The binder covered a mixed surface of helices, strands and loops on an anti-sigma regulatory factor (Ser/Thr protein kinase) from Streptomycetaceae. The binder was a nanobody, and both chains are numbered sequentially, without an antibody scheme. Every structure and binding effect described here was computed, not measured.

Target: MNAPAAATTYGTGTMTEQGPELPASIPGLYLRRRPGGFTAHLTASEHSLATVRHLTADVLQFHGADRESTGAAQLVLSELVGNAVRACGTDVPLVVDVYRNRDGITVAVHDPAPDQLPHRTAAGDLAESGRGLVLLDLLAPGWTVDRSPIGKQIRCRLVADTK

Starting binder: DVQLVESGGGSVQAGGSLRLSCAASGKTLLSFAVGWFRQAPGKEREGVAAGNFLLGIIYYADSVKGRFTVSLDNAENTVYLQMNSLKPEDTALYYCAASGLGSLFATLDGKADYWGQGTQVTVSS

The two are predicted to dock like this:
Amino acid sequence: MNAPAAATTYGTGTMTEQGPELPASIPGLYLRRRPGGFTAHLTASEHSLATVRHLTADVLQFHGADRESTGAAQLVLSELVGNAVRACGTDVPLVVDVYRNRDGITVAVHDPAPDQLPHRTAAGDLAESGRGLVLLDLLAPGWTVDRSPIGKQIRCRLVADTK
Amino acid sequence: DVQLVESGGGSVQAGGSLRLSCAASGKTLLSFAVGWFRQAPGKEREGVAAGNFLLGIIYYADSVKGRFTVSLDNAENTVYLQMNSLKPEDTALYYCAASGLGSLFATLDGKADYWGQGTQVTVSS
Repeated sequence: MNAPAAATTYGTGTMTEQGPELPASIPGLYLRRRPGGFTAHLTASEHSLATVRHLTADVLQFHGADRESTGAAQLVLSELVGNAVRACGTDVPLVVDVYRNRDGITVAVHDPAPDQLPHRTAAGDLAESGRGLVLLDLLAPGWTVDRSPIGKQIRCRLVADTK
Repeated sequence: DVQLVESGGGSVQAGGSLRLSCAASGKTLLSFAVGWFRQAPGKEREGVAAGNFLLGIIYYADSVKGRFTVSLDNAENTVYLQMNSLKPEDTALYYCAASGLGSLFATLDGKADYWGQGTQVTVSS
């Protein structure tokens, strides 16, 4: 197995989207494109989270996000999935949305626990879940929770990419 | 690990067409960013095309845009490079390369984890 030794640059070129936005799947992941990003259906695991983090990088950079904004999105994604796993366990379905538009980058996670809302302890964030909320307040101030009969969605607009 | 084998190279007259294949074994290419590169004698290797096929995003170098098309056949675990309207300047050794997802842009920079041996394309005037 040989790797060419020469330095390579891709220089000038064009990124395109190809084909219809049919759902794609790999183990633990069902994926659909959306304007500016993707929606992923997954059962949380180390593999599926890592895959979604990697797809986040490719899709956000494709849509013009810089490395700092992309890294912030990946961190927020990890915190939101971690929160969902703490609320629901690892065997439940999650829905992840990641996208970039003129208003910035949005990361959202839906889990099936409508009654387990994010909160701080009365003694001011002594629990580890309180650390996650501090990070969301920092990276996406004004994050929201939308409830439905089948779960809740936590939605984060990142400050790193607000033009 | 994944092993990549290119095929489909050969000689063709200018204006002609060829289709290169990159067959993978070991792991599904759908789980990778996959790219095509080429190197002419005495020149730097250059990226031709690369894609994240789960997301359906594909890069084409300006020198090949509109003439080359990349696609994935997931059932055959093979990536194709369809080359149309070939020019003598397309003469090169063509390589297939792959990296994990999240590495599309690093793959475009030639920092791929897995490389094939290459297949020769020669375009005569």

Initially, the binder's CDR2 and adjoining framework paired backbones with the target at Thr14, Thr16 and Gln18. CDR2 and CDR3 also met the target helix bearing Leu55, Asp58 and Phe62. Each step edited the incumbent, the best design so far.

## Step 1: L55Q + Y59H

L55Q + Y59H was predicted to reduce affinity sharply, and no reliable pose emerged. In CDR2, binder Leu55 had nestled among target Arg33, Phe38, Leu55, Asp58 and Val59, while Tyr59 lay against target Tyr10, Gly13 and Met15. Either more polar replacement could have weakened this packing.

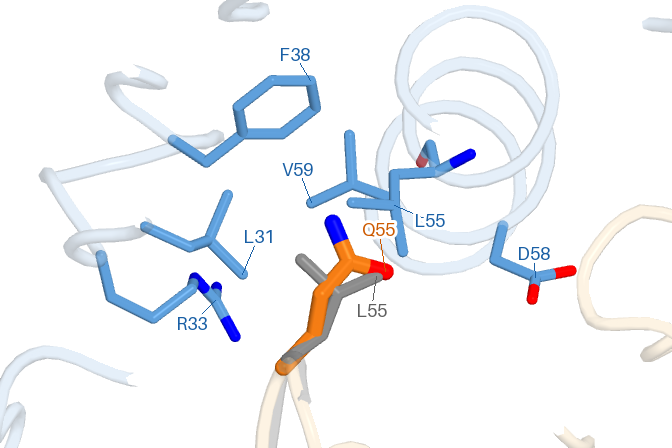
L55Q overlaid on the earlier pose near target Phe38, Leu55 and Val59, with the old side chain gray, the new orange and target residues blue. The close-ups each come from a single predicted structure, whose polar contacts are dashed; only those that persist from model to model count as bonds in the text.

## Step 2: D109G

Modeling suggested that, upon D109G, the binder lost affinity. Asp109 in CDR3 had rested against target Tyr10, which glycine scarcely reached. Binder Tyr59 also lost contact with that ring, so the aspartate may have helped organize its surroundings.

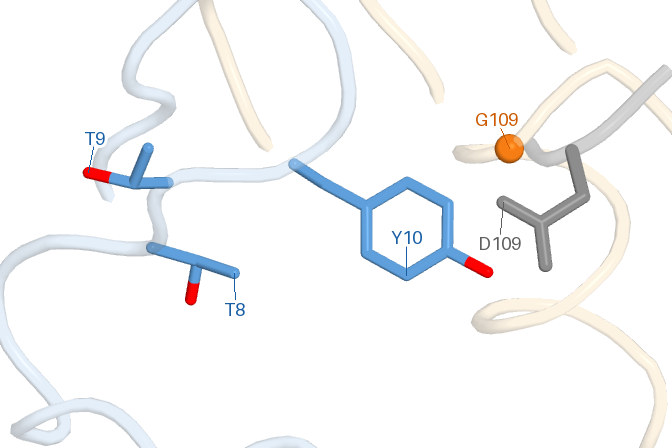
D109G beside target Thr8, Thr9 and Tyr10.

## Step 3: I58Y + L104W

I58Y + L104W likely disfavored complex formation strongly, leaving the pose uncertain. Binder Ile58 had paired its backbone with target Thr16, and the backbone of Leu104 had hydrogen-bonded to target Asp58. Bulky rings could have displaced either bond.

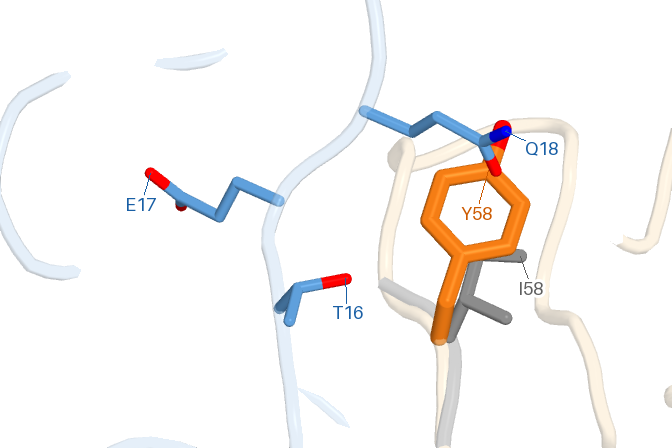
I58Y overlaid on the earlier pose near target Thr16, Glu17 and Gln18.

## Step 4: L104F

L104F alone brought a steep predicted decline from the incumbent, again without a dependable pose. An aromatic ring at this CDR3 position may have been too large to let the backbone reach target Asp58, which could also explain the previous step.

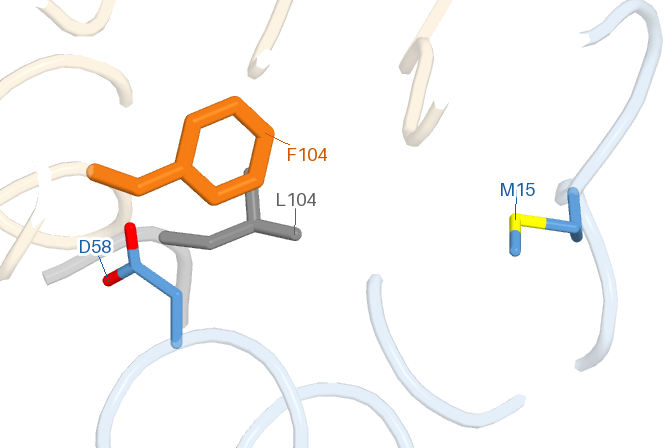
L104F beside target Met15 and Asp58.

## Step 5: L101Q + D109I

The binder received L101Q + D109I, and predicted binding fell far enough that no trustworthy pose remained. In CDR3, Leu101 had touched target Leu55 and Asp109 target Tyr10. A polar amide may suit the former poorly, and a branched hydrocarbon the latter, but their effects were not separated.

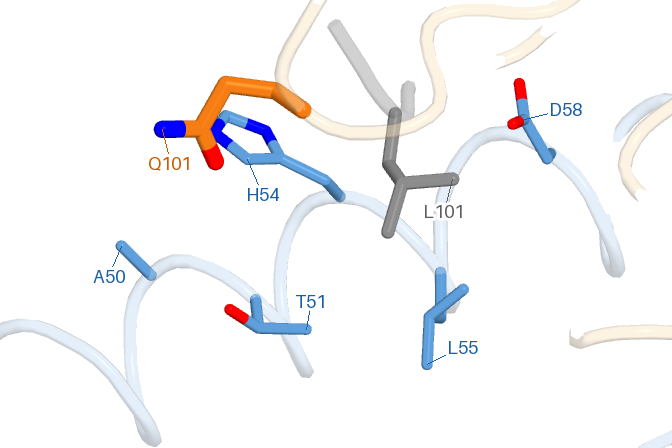
L101Q overlaid on the earlier pose near target Thr51, His54 and Leu55.

## Step 6: G110E

G110E was computed to be strongly affinity-reducing, with no convincing pose. Binder Gly110 had only grazed target Thr8, so contacts explained little. CDR3 may have needed glycine's small size or backbone freedom here.

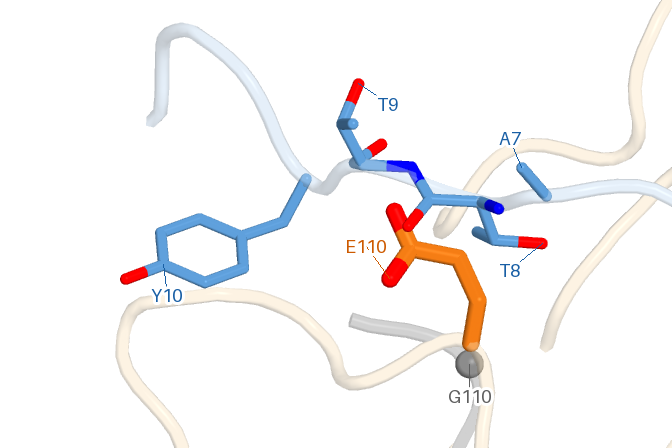
G110E overlaid on the earlier pose near target Thr8, Thr9 and Tyr10.

## Step 7: F105T + L108I

Modeling suggested that F105T + L108I cost much affinity, and the complex could not be placed reliably. Binder Phe105 had spanned target Met15, Gln61 and Phe62, while Leu108 touched target Tyr10. Small, polar threonine probably could not cover the same area, although either edit might have contributed.

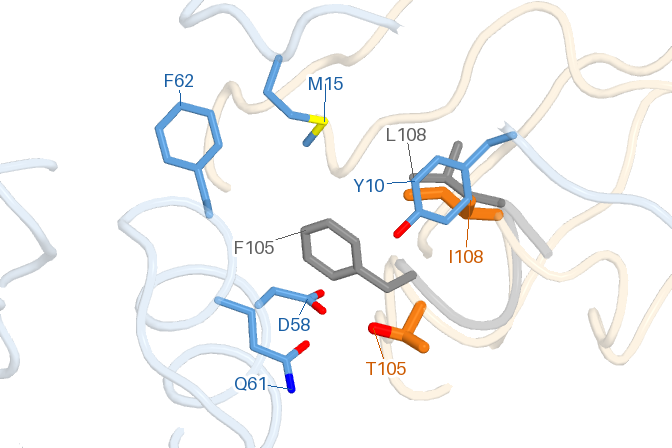
F105T + L108I overlaid on the earlier pose near target Tyr10, Met15, Gln61 and Phe62.

## Step 8: I57L

I57L likely favored complex formation, and it became the incumbent. In CDR2, Leu57 kept isoleucine's contacts with target Asp58 and Phe62 and added Val59. Moving the branch one carbon outward apparently fitted the helix better. Binder Ile58 also gained packing with target Thr16, and Phe105 with target Tyr10, although framework hydrogen bonds to target Thr8 and Thr12 were lost.

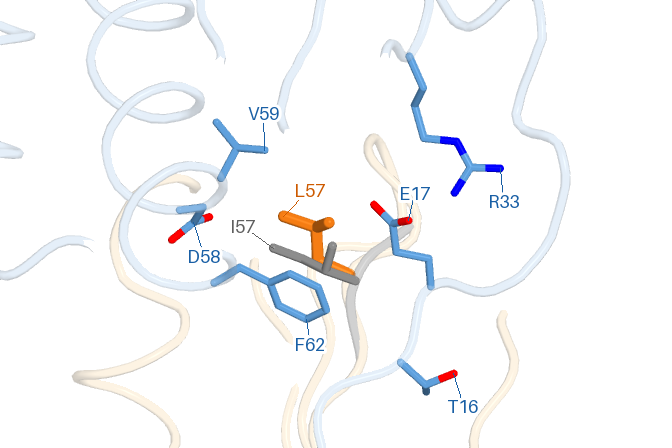
I57L beside target Asp58, Val59 and Phe62.

## Step 9: D109G

D109G, now alongside Leu57, again gave a predicted decline from the incumbent. This time neither aspartate nor glycine had much contact with target Tyr10, but binder Phe105 lost its packing there. The effect was probably indirect, and new framework hydrogen bonds did not offset it.

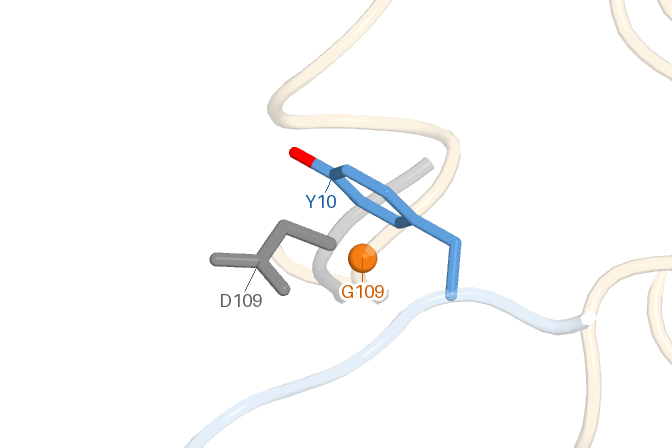
D109G beside target Tyr10.

## Step 10: F53L

The next edit was F53L, and the predicted outcome was a large decline. Neither residue at this CDR2 position touched the target consistently, yet binder Leu57 lost contact with target Asp58, and binder Ile58 and Tyr60 with target Thr16. The phenyl ring may have braced the loop.

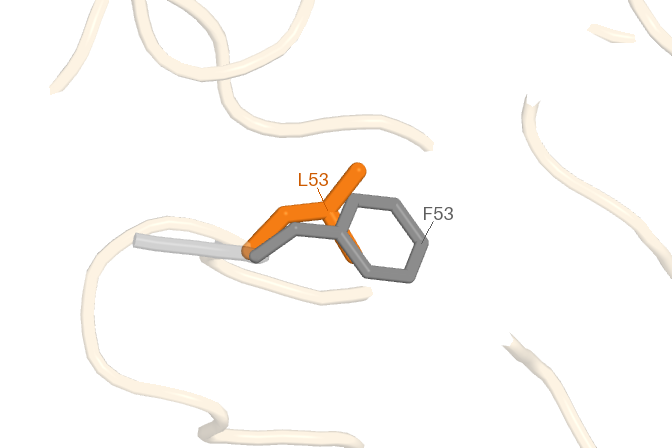
F53L, with no target residue close enough to draw.

## Step 11: L101G + D109Y

L101G + D109Y was modeled as severely affinity-reducing and yielded no credible pose. Glycine removed the binder side chain that had met target Leu55, while tyrosine introduced bulk near target Tyr10. As in step 5, both positions changed together, so neither could be singled out.

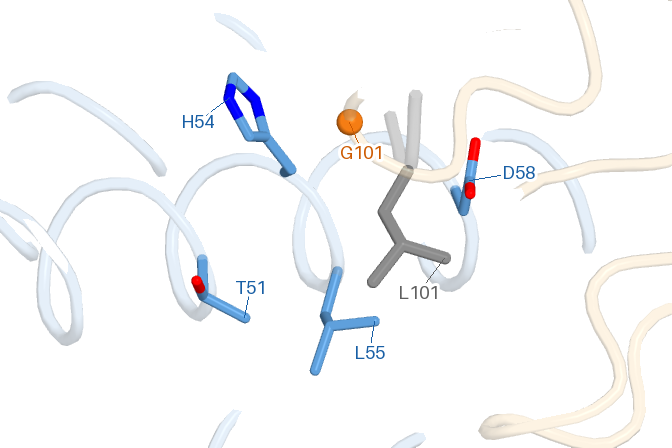
L101G overlaid on the earlier pose near target Thr51, His54 and Leu55.

## Step 12: L57M

Modeling suggested that, upon L57M, the binder lost considerable affinity. Methionine touched the same target residues, Asp58, Val59 and Phe62, though binder Ile58 no longer packed against target Thr16. The contacts hardly explained so large a drop. A flexible, unbranched chain may have fitted less snugly than leucine.

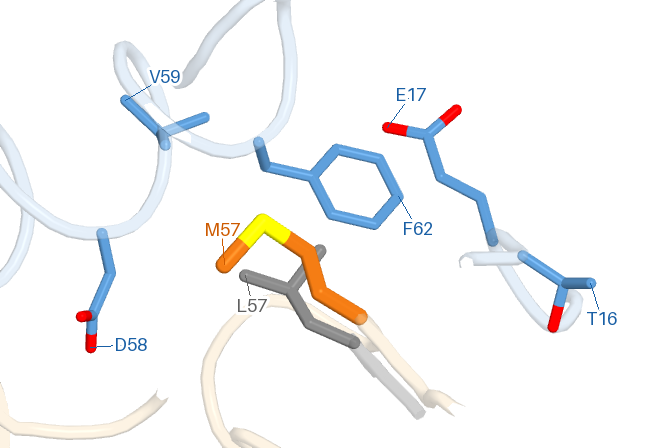
L57M beside target Asp58, Val59 and Phe62.

## Step 13: G56S + L104I

G56S + L104I likely disfavored complex formation. Binder Ser56 preserved the backbone bond to target Gln18, while Ile104 kept its bond to target Asp58 and added packing there and on Met15. However, binder Leu54, Leu57 and Ile58 lost packing with target Leu31, Val59 and Thr16, respectively. A shift in CDR2, from either edit, may have outweighed the gains.

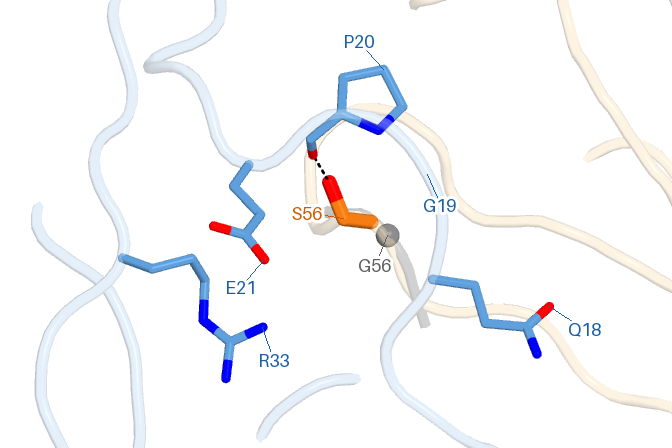
G56S beside target Gln18, Gly19 and Arg33.

## Step 14: L55D

L55D produced a large predicted decline from the incumbent, with no well-defined pose. Binder Leu55 had sat against target Phe38, Leu55 and Val59. Burying a carboxylate among such nonpolar groups is costly, and step 1 also fitted a preference for a hydrophobic residue here.

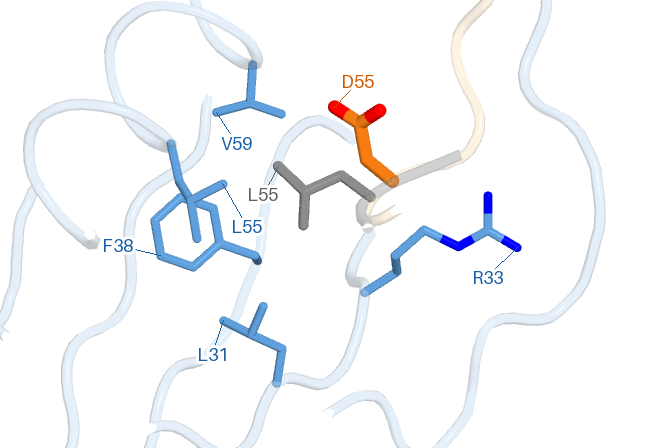
L55D overlaid on the earlier pose near target Phe38, Leu55 and Val59.

## Step 15: S103G + L108I

The binder received S103G + L108I, and predicted binding improved, making this the incumbent. In CDR3, Gly103 gave up serine's backbone bond to target Asp58, but Ile108 reached target Tyr10, which Leu108 had no longer touched steadily. The backbones of binder Phe53 and Leu54 also gained hydrogen bonds to target Arg33. Neither edit alone could be credited, although the result suggested that F105T had been the larger problem in step 7.

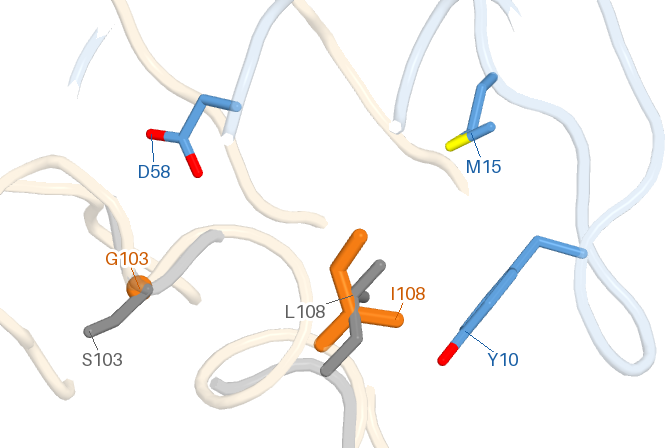
S103G + L108I beside target Tyr10, Met15 and Asp58.

## Step 16: L54H + F105I

L54H + F105I was predicted to reduce affinity. Binder His54 kept contact with target Leu31 and Leu55 but lost Ala24, Ile26 and the bond to Arg33. Binder Ile105 retained only target Gln61, giving up Tyr10, Met15 and Phe62. Both edits thinned hydrophobic packing, so either could have been responsible.

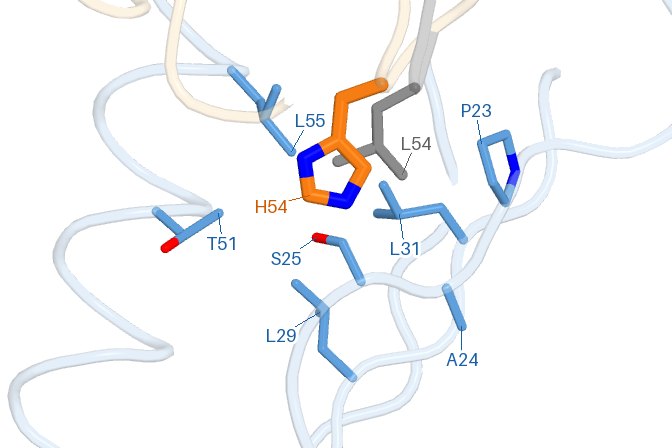
L54H beside target Ala24, Leu31 and Leu55.

## What the target wants

The best design came from step 15 and carried I57L + S103G + L108I. It was predicted to bind far better than the start, with a confidently modeled interface.

Final binder: DVQLVESGGGSVQAGGSLRLSCAASGKTLLSFAVGWFRQAPGKEREGVAAGNFLLGLIYYADSVKGRFTVSLDNAENTVYLQMNSLKPEDTALYYCAASGLGGLFATIDGKADYWGQGTQVTVSS

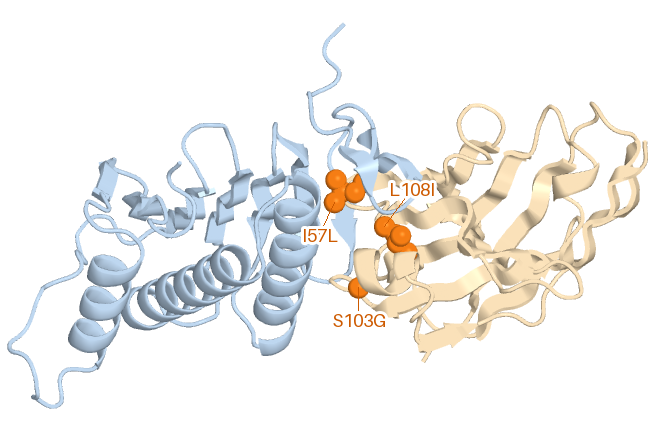
The final complex, with the target pale blue, the binder pale orange and side chains differing from the start as orange spheres.

The predictions favored a hydrophobic CDR2: binder Leu54 against target Ile26 and Leu31, Leu55 against target Phe38 and Val59, and leucine rather than isoleucine or methionine at 57, against target Val59 and Phe62. Binder Phe53 appeared to support this loop. The favored design also kept its backbone pairing with target Thr14, Thr16 and Gln18, and surrounded target Asp58 with hydrogen bonds from binder Asn52 and the Gly102 and Leu104 backbones.

In CDR3, the predictions supported keeping Asp109 by target Tyr10 and Gly110 beside it. Evidence for nonpolar Leu101, aromatic Phe105 and the Gly103 and Ile108 combination came only from paired edits. The models argued against polar or charged residues at binder position 55, aromatic bulk at 104, and assuming that a residue with little target contact is free to change.